# Fitting a nanobody to a DUF2283 protein

How can a binder grip strands that mix acidic, basic and hydrophobic side chains, when burying a charge means stripping away its water? This site on a bacterial DUF2283 domain-containing protein poses that problem.

Target: MKVVYDAEVDVLRILFSDAAIEESDEDRPGTILDYDVEGNIVGIEILDASKRMPNPRSIEHGMMSRVAYAG

Starting nanobody: QVQLVESGGGLVQAGGSLRLSCAASGRTDSIYRIGWFRQAPGKERDIVAAIFLRGDLAYYADSVKGRFTISRDNAKNTVYLQMNSLKPEDTAVYYCNADLRGANSNDFSYSWGQGTQVTVSS

Predicted structure:
Amino acid sequence: MKVVYDAEVDVLRILFSDAAIEESDEDRPGTILDYDVEGNIVGIEILDASKRMPNPRSIEHGMMSRVAYAG
Amino acid sequence: QVQLVESGGGLVQAGGSLRLSCAASGRTDSIYRIGWFRQAPGKERDIVAAIFLRGDLAYYADSVKGRFTISRDNAKNTVYLQMNSLKPEDTAVYYCNADLRGANSNDFSYSWGQGTQVTVSS
């Protein structure tokens, strides 16, 4: 998974795979979901990102594990 | 490797309409998305609208939603911005931008037009 903020166009990109994009849909205004030909998600793009989050240039990540998908 | 040429700007009274054109040439099959941005004097350049070329998805900034319509003519490799109900606040230089990569490229690449002036008088 790759996270990129592009200041030239103010877009935050979250990339899940290298597959070619077949289709894009808007989930909420400015949130774009990209899909491959099989319907798998390729990436997420947040347009106008600086207006939607306080600091798109700063990314914090971590892994939080809850023991169970006990369900 | 993609060239963009904007046209259609000008002086118009408030409440009027203009249609901007963005003609693309070169390796247009590499274009993922075309967007319109605008920059008023002393302000940052902001997105106005965008159209995704693998489908008909369009995005609009809140300030123009319902007044502006983005569309394309694939035969002419041209994207249009129809601007209705123009307000003095819409006065800016309007730039066309092409996003030249799919989501799976390591290199991010854009092409910008030279801009076209839109002036809305009150």

All structures and outcomes come from comparing computed predictions, not from measurements. Numbering is sequential along each chain, and residues are the binder's unless marked as the target's. Each mutant is built on the template, the best design so far, and its replacements are kept only if predicted binding improves.

## Loops against the target's strands

Problem: Estimate whether proline in place of Arg33, with tryptophan in place of Tyr110, improves, impairs or maintains binding.

Solution: It likely impairs binding greatly. Arg33 forms a salt bridge with target Glu45, and Tyr110 hydrogen-bonds to target Asp6 and Arg13. The mutant cannot be placed reliably, so its contacts are unknown.

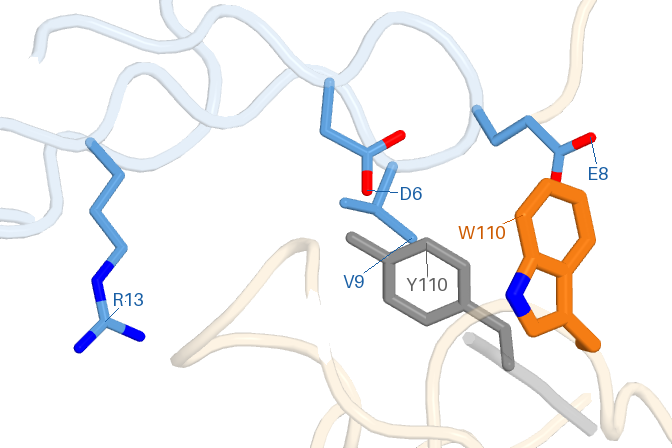
Tryptophan (orange) in place of Tyr110 (gray), with target Asp6, Glu8, Val9 and Arg13 (blue). Throughout, dashed lines are the polar contacts of just the one model drawn; the text counts only contacts that most of the models share.

Problem: A colleague expects weaker binding with tyrosine in place of both Arg54 and Asn97, and lysine in place of Leu57. Do you agree?

Solution: Yes, predicted binding weakens. Leu57's packing against target Ser24 to Glu26 and Ile32 gives way to a salt bridge with target Asp25, perhaps a poor trade. Position 54 remains peripheral, Tyr97 meets target Val9, and Tyr59 loses its hydrogen bond to target Arg52.

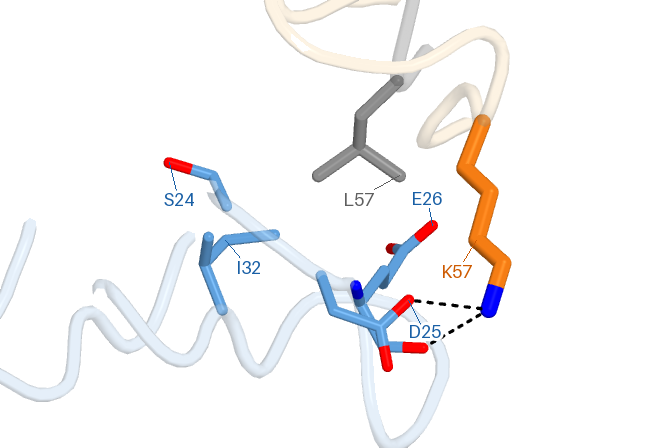
Lysine in place of Leu57, with target Asp25 and Ile32.

Problem: Is stronger binding predicted with arginine in place of Tyr32, tyrosine in place of Phe108 and asparagine in place of Tyr110?

Solution: No, it appears comparable. Arg32 turns hydrogen bonds with target Asp34 and Glu45 into salt bridges, but approaches the positive target Arg13. Tyr108 gains target Val4, while Asn110 loses target Val9. These effects may cancel.

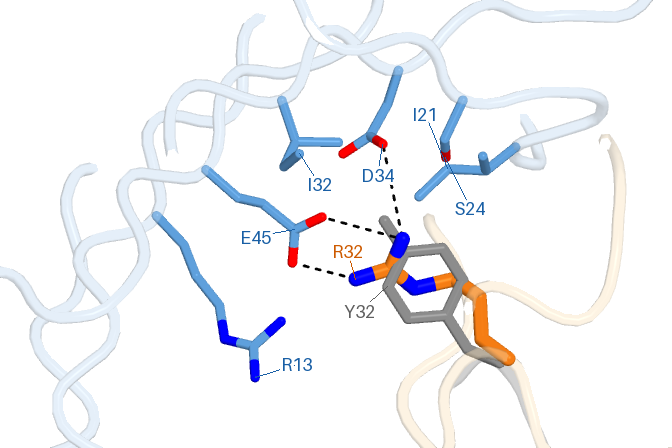
Arginine in place of Tyr32, with target Arg13, Asp34 and Glu45.

Problem: Estimate the effect of threonine in place of Ser105 in CDR3.

Solution: It likely maintains binding. Serine has no lasting contact, while threonine reaches target Ile21 and the backbone of target Ser17 without evident benefit.

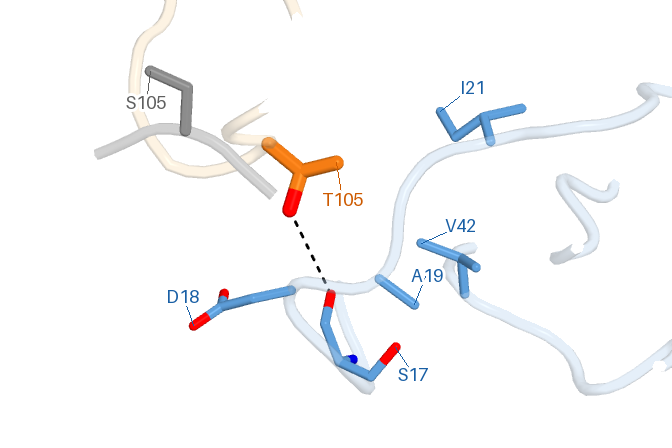
Threonine in place of Ser105, with target Ser17 and Ile21.

Problem: Is it true that tyrosine in place of Leu57, with arginine in place of Tyr59, weakens binding?

Solution: Yes, predicted binding falls sharply, and no dependable complex emerges. In the template, these CDR2 residues cover target Ile32 and Leu47, a hydrophobic patch that may resist more polar partners.

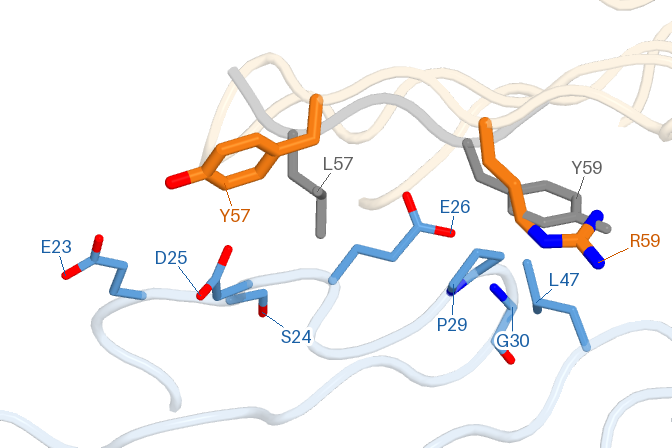
Tyrosine in place of Leu57 and arginine in place of Tyr59, with target Glu26, Gly30 and Leu47.

Problem: Should tyrosine in place of Phe52, with aspartate in place of Phe108, strengthen binding?

Solution: No, modelled binding is weaker. Tyr52 keeps target Ile32 and adds a hydrogen bond to target Glu45. Asp108 loses the ring's packing on target Arg13 and forms no salt bridge, which may outweigh that gain.

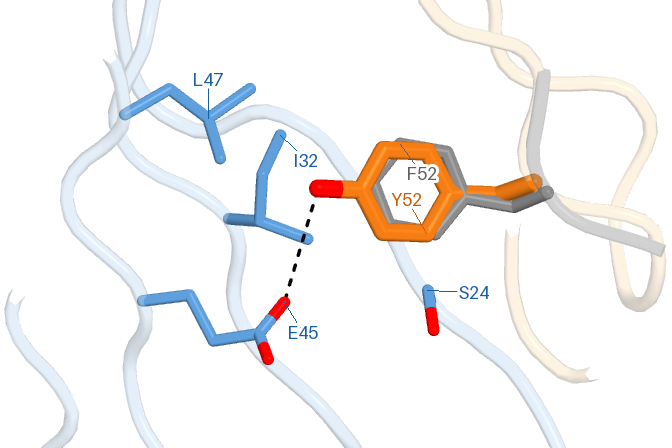
Tyrosine in place of Phe52, with target Ile32 and Glu45.

Problem: Estimate how binding responds to aspartate in place of Tyr32 and serine in place of Asn106.

Solution: It likely suffers. Asp32 gives up packing and hydrogen bonds and sits near target Glu45, where repulsion is plausible. Position 106 switches its hydrogen bond from target Lys2 to target Asp18.

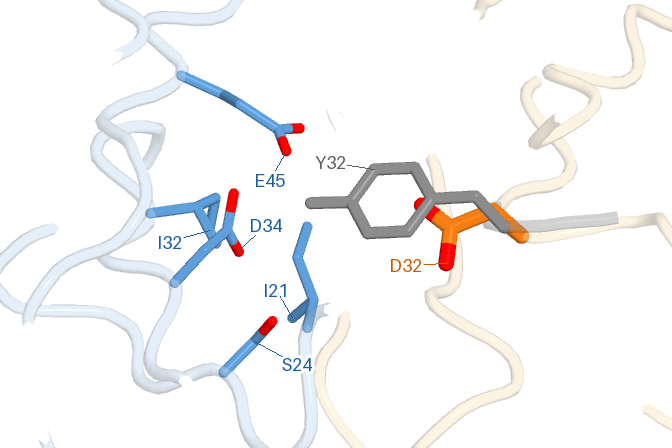
Aspartate in place of Tyr32, with target Asp34 and Glu45.

## The acidic stretches

Problem: A colleague expects weaker binding with alanine in place of Arg54, asparagine in place of Gly55 and threonine in place of Asp99. Is that so?

Solution: No, predicted binding strengthens, and this mutant becomes the template. Ala54 rests on target Ile21, which arginine only grazes. Unlike glycine, Asn55 engages target Glu23 and hydrogen-bonds to the backbone of target Ser24. Thr99 sacrifices a salt bridge with target Arg13 but removes a negative charge near target Glu45. Any of the three may contribute.

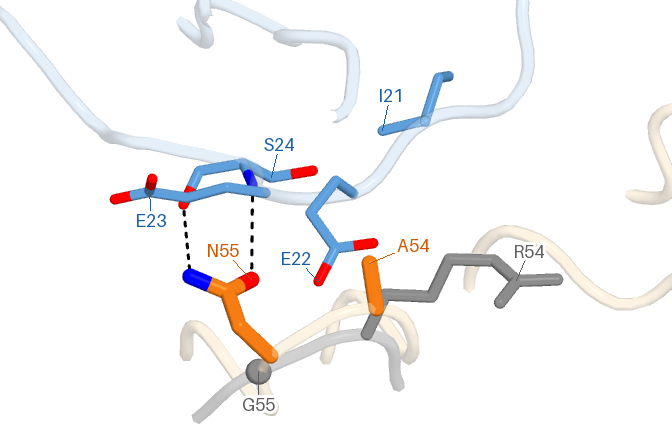
Alanine in place of Arg54 and asparagine in place of Gly55, with target Ile21 to Ser24.

Problem: On this template, is threonine in place of Ser105 predicted to strengthen binding?

Solution: No, it appears comparable. Either side chain merely brushes target Asp18.

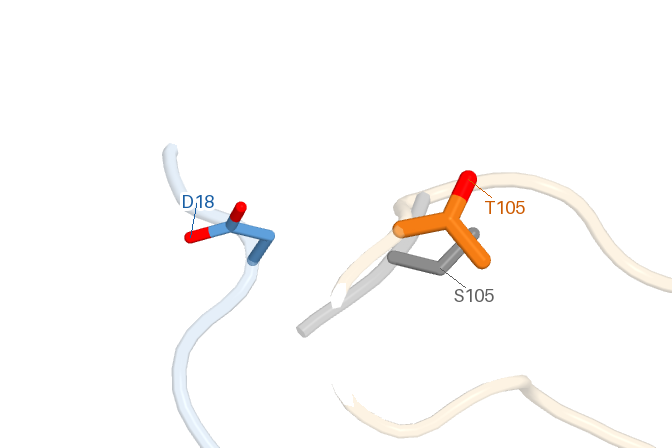
Threonine in place of Ser105, with target Asp18.

Problem: Estimate the effect of asparagine in place of Tyr110 alone.

Solution: It likely improves binding and joins the template. Asn110 keeps the hydrogen bond to target Asp6 and packing on target Glu8, while releasing target Val9 and Arg13. A compact amide may suit this acidic spot, though the contacts alone do not explain the gain. Its earlier companions or template may have masked the benefit.

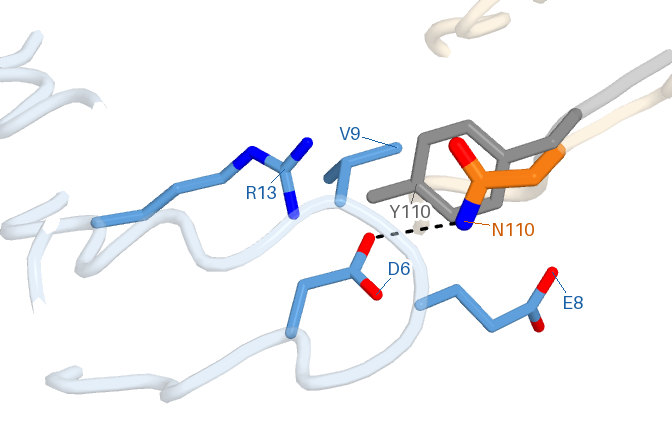
Asparagine in place of Tyr110, with target Asp6, Glu8, Val9 and Arg13.

## CDR1 and the middle of CDR3

Problem: Is it true that threonine in place of Ser105, with glycine in place of Asn106, weakens binding?

Solution: No, computed binding is comparable. Position 105 stays marginal. Glycine loses hydrogen bonds to target Lys2 and Ser17 and packing on target Leu15, so these seem dispensable.

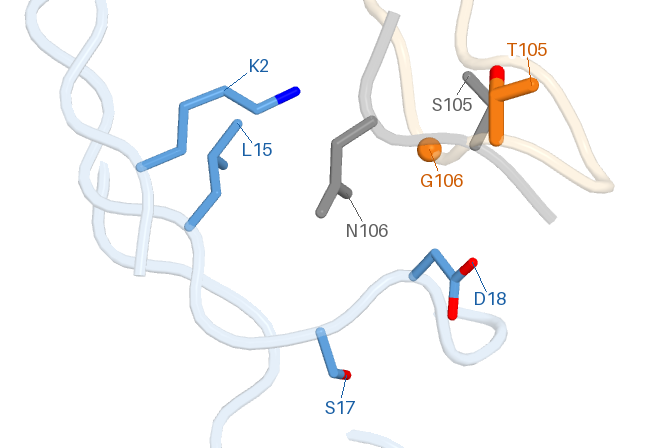
Threonine in place of Ser105 and glycine in place of Asn106, with target Lys2, Leu15 and Ser17.

Problem: Is stronger binding predicted with histidine in place of Tyr32 and glycine in place of Asn106?

Solution: Yes, it appears stronger, and both replacements enter the template. The smaller His32 retains only a hydrogen bond to target Glu45, Gly106 again sheds contacts, and Ala54 gains target Glu22. The previous mutant hints that histidine matters more, but it is never tested alone.

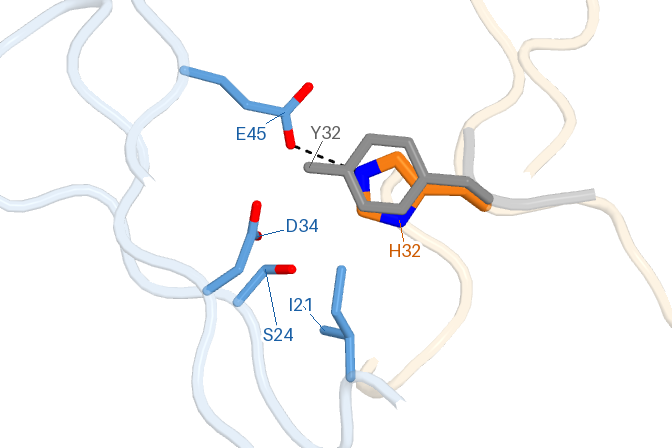
Histidine in place of Tyr32, with target Ile21, Asp34 and Glu45.

Problem: Estimate the effect of methionine in place of Ser105 and leucine in place of Phe108.

Solution: The pair likely impairs binding. Met105 adds packing along target Leu15 to Ser17, but Leu108 covers only target Arg13, where phenylalanine also reaches target Leu15. Asp107 loses its salt bridge with target Lys2 as well.

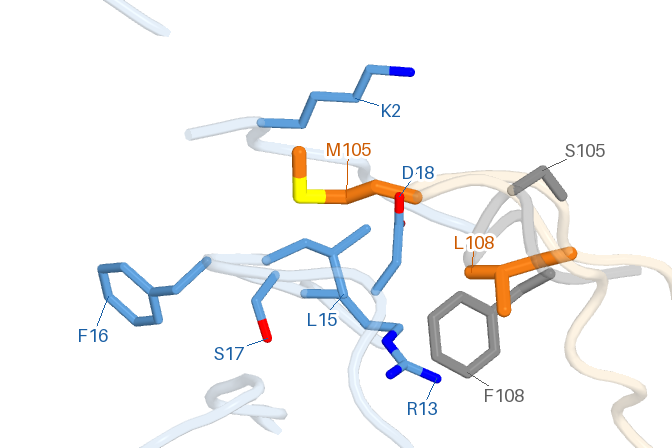
Methionine in place of Ser105 and leucine in place of Phe108, with the old binder overlaid on the new pose beside target Arg13 and Leu15.

Problem: A colleague thinks tyrosine in place of Arg101, with leucine in place of Phe108, weakens binding. What is your view?

Solution: The prediction agrees. Tyr101 loses arginine's hydrogen bonds to the target backbone at Ser17 and Ala19, and Leu108 again misses target Leu15. Both leucine mutants fare worse, which casts suspicion on that replacement without isolating it.

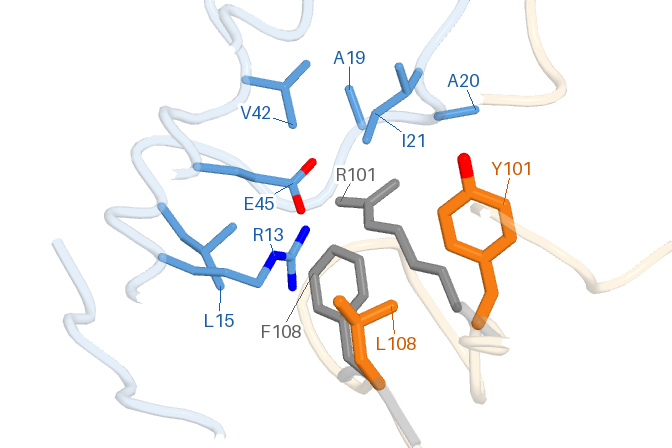
Tyrosine in place of Arg101 and leucine in place of Phe108, with target Arg13, Leu15 and Ala19.

## The CDR2 surface

Problem: Is isoleucine in place of Phe52 predicted to strengthen binding?

Solution: No, it appears weaker. Isoleucine keeps target Ser24 and Ile32 but loses target Leu47, suggesting that the ring's reach matters.

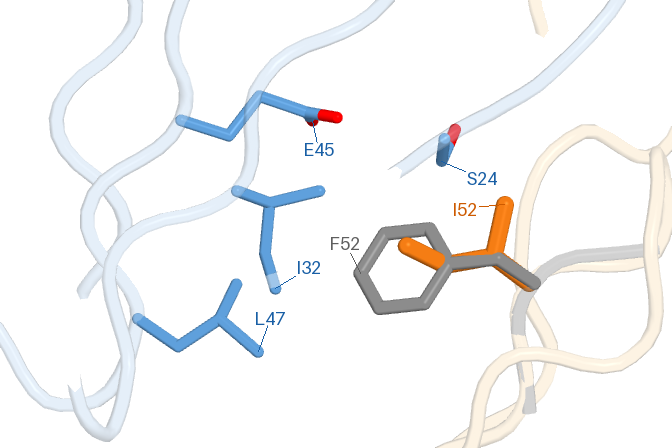
Isoleucine in place of Phe52, with target Ser24, Ile32 and Leu47.

Problem: Estimate the effect of glutamine in place of Asn55.

Solution: It likely impairs binding. The longer amide moves its backbone hydrogen bond from target Ser24 to target Ile21. It packs more widely but may unsettle other residues, since Phe52, Ala54 and Arg101 all lose contacts.

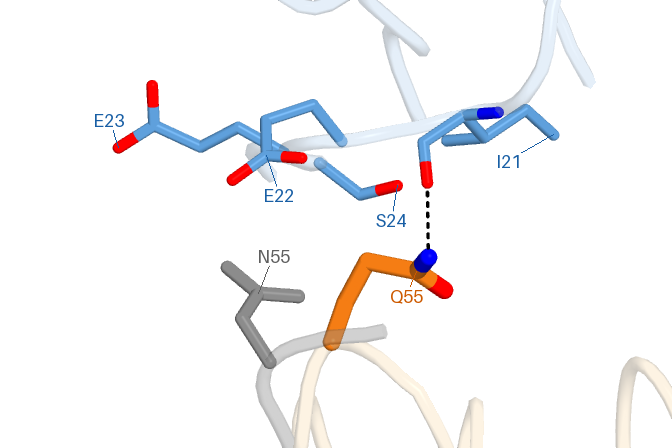
Glutamine in place of Asn55, with target Ile21 to Ser24.

## The whole interface

The best design carries His32, Ala54, Asn55, Thr99, Gly106 and Asn110. Its interface is modelled with confidence, and its predicted binding is far better than the starting nanobody's.

Final sequence: QVQLVESGGGLVQAGGSLRLSCAASGRTDSIHRIGWFRQAPGKERDIVAAIFLANDLAYYADSVKGRFTISRDNAKNTVYLQMNSLKPEDTAVYYCNATLRGANSGDFSNSWGQGTQVTVSS

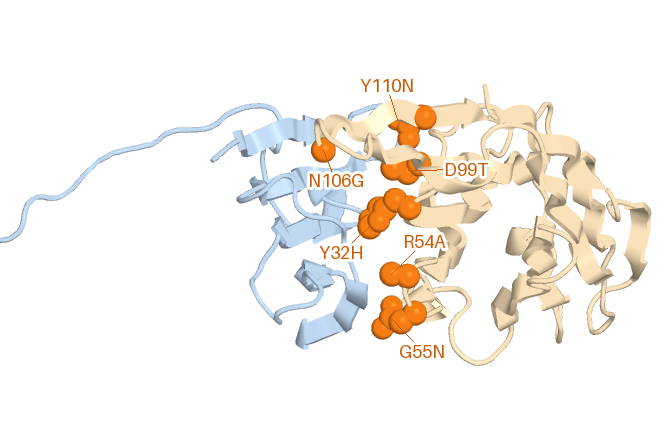
The final complex, with the target pale blue, the binder pale orange and the changed side chains as orange spheres.

The predictions favor hydrophobic cover from Phe52, Leu57 and Tyr59 over target Ile32 and Leu47, and an aromatic ring at 108 across target Arg13 and Leu15. Near the acids they favor compact polar groups: His32 at target Glu45, Asn110 at target Asp6, and Asn55, beside a small Ala54, at the backbone of target Ser24. Arg101 supplies further bonds to the target backbone, while framework Phe37 and Trp112, never varied, cover target Val9.

They disfavor trading the ring at 52 for isoleucine or lengthening the amide at 55. With less certainty, because the replacements come in groups, they also discourage acids at 32 or 108, leucine at 108, positive charges at 57 or 59, and proline at 33. Extra contacts at 105 bring no predicted gain, a reminder that fit can matter more than touching more of the target.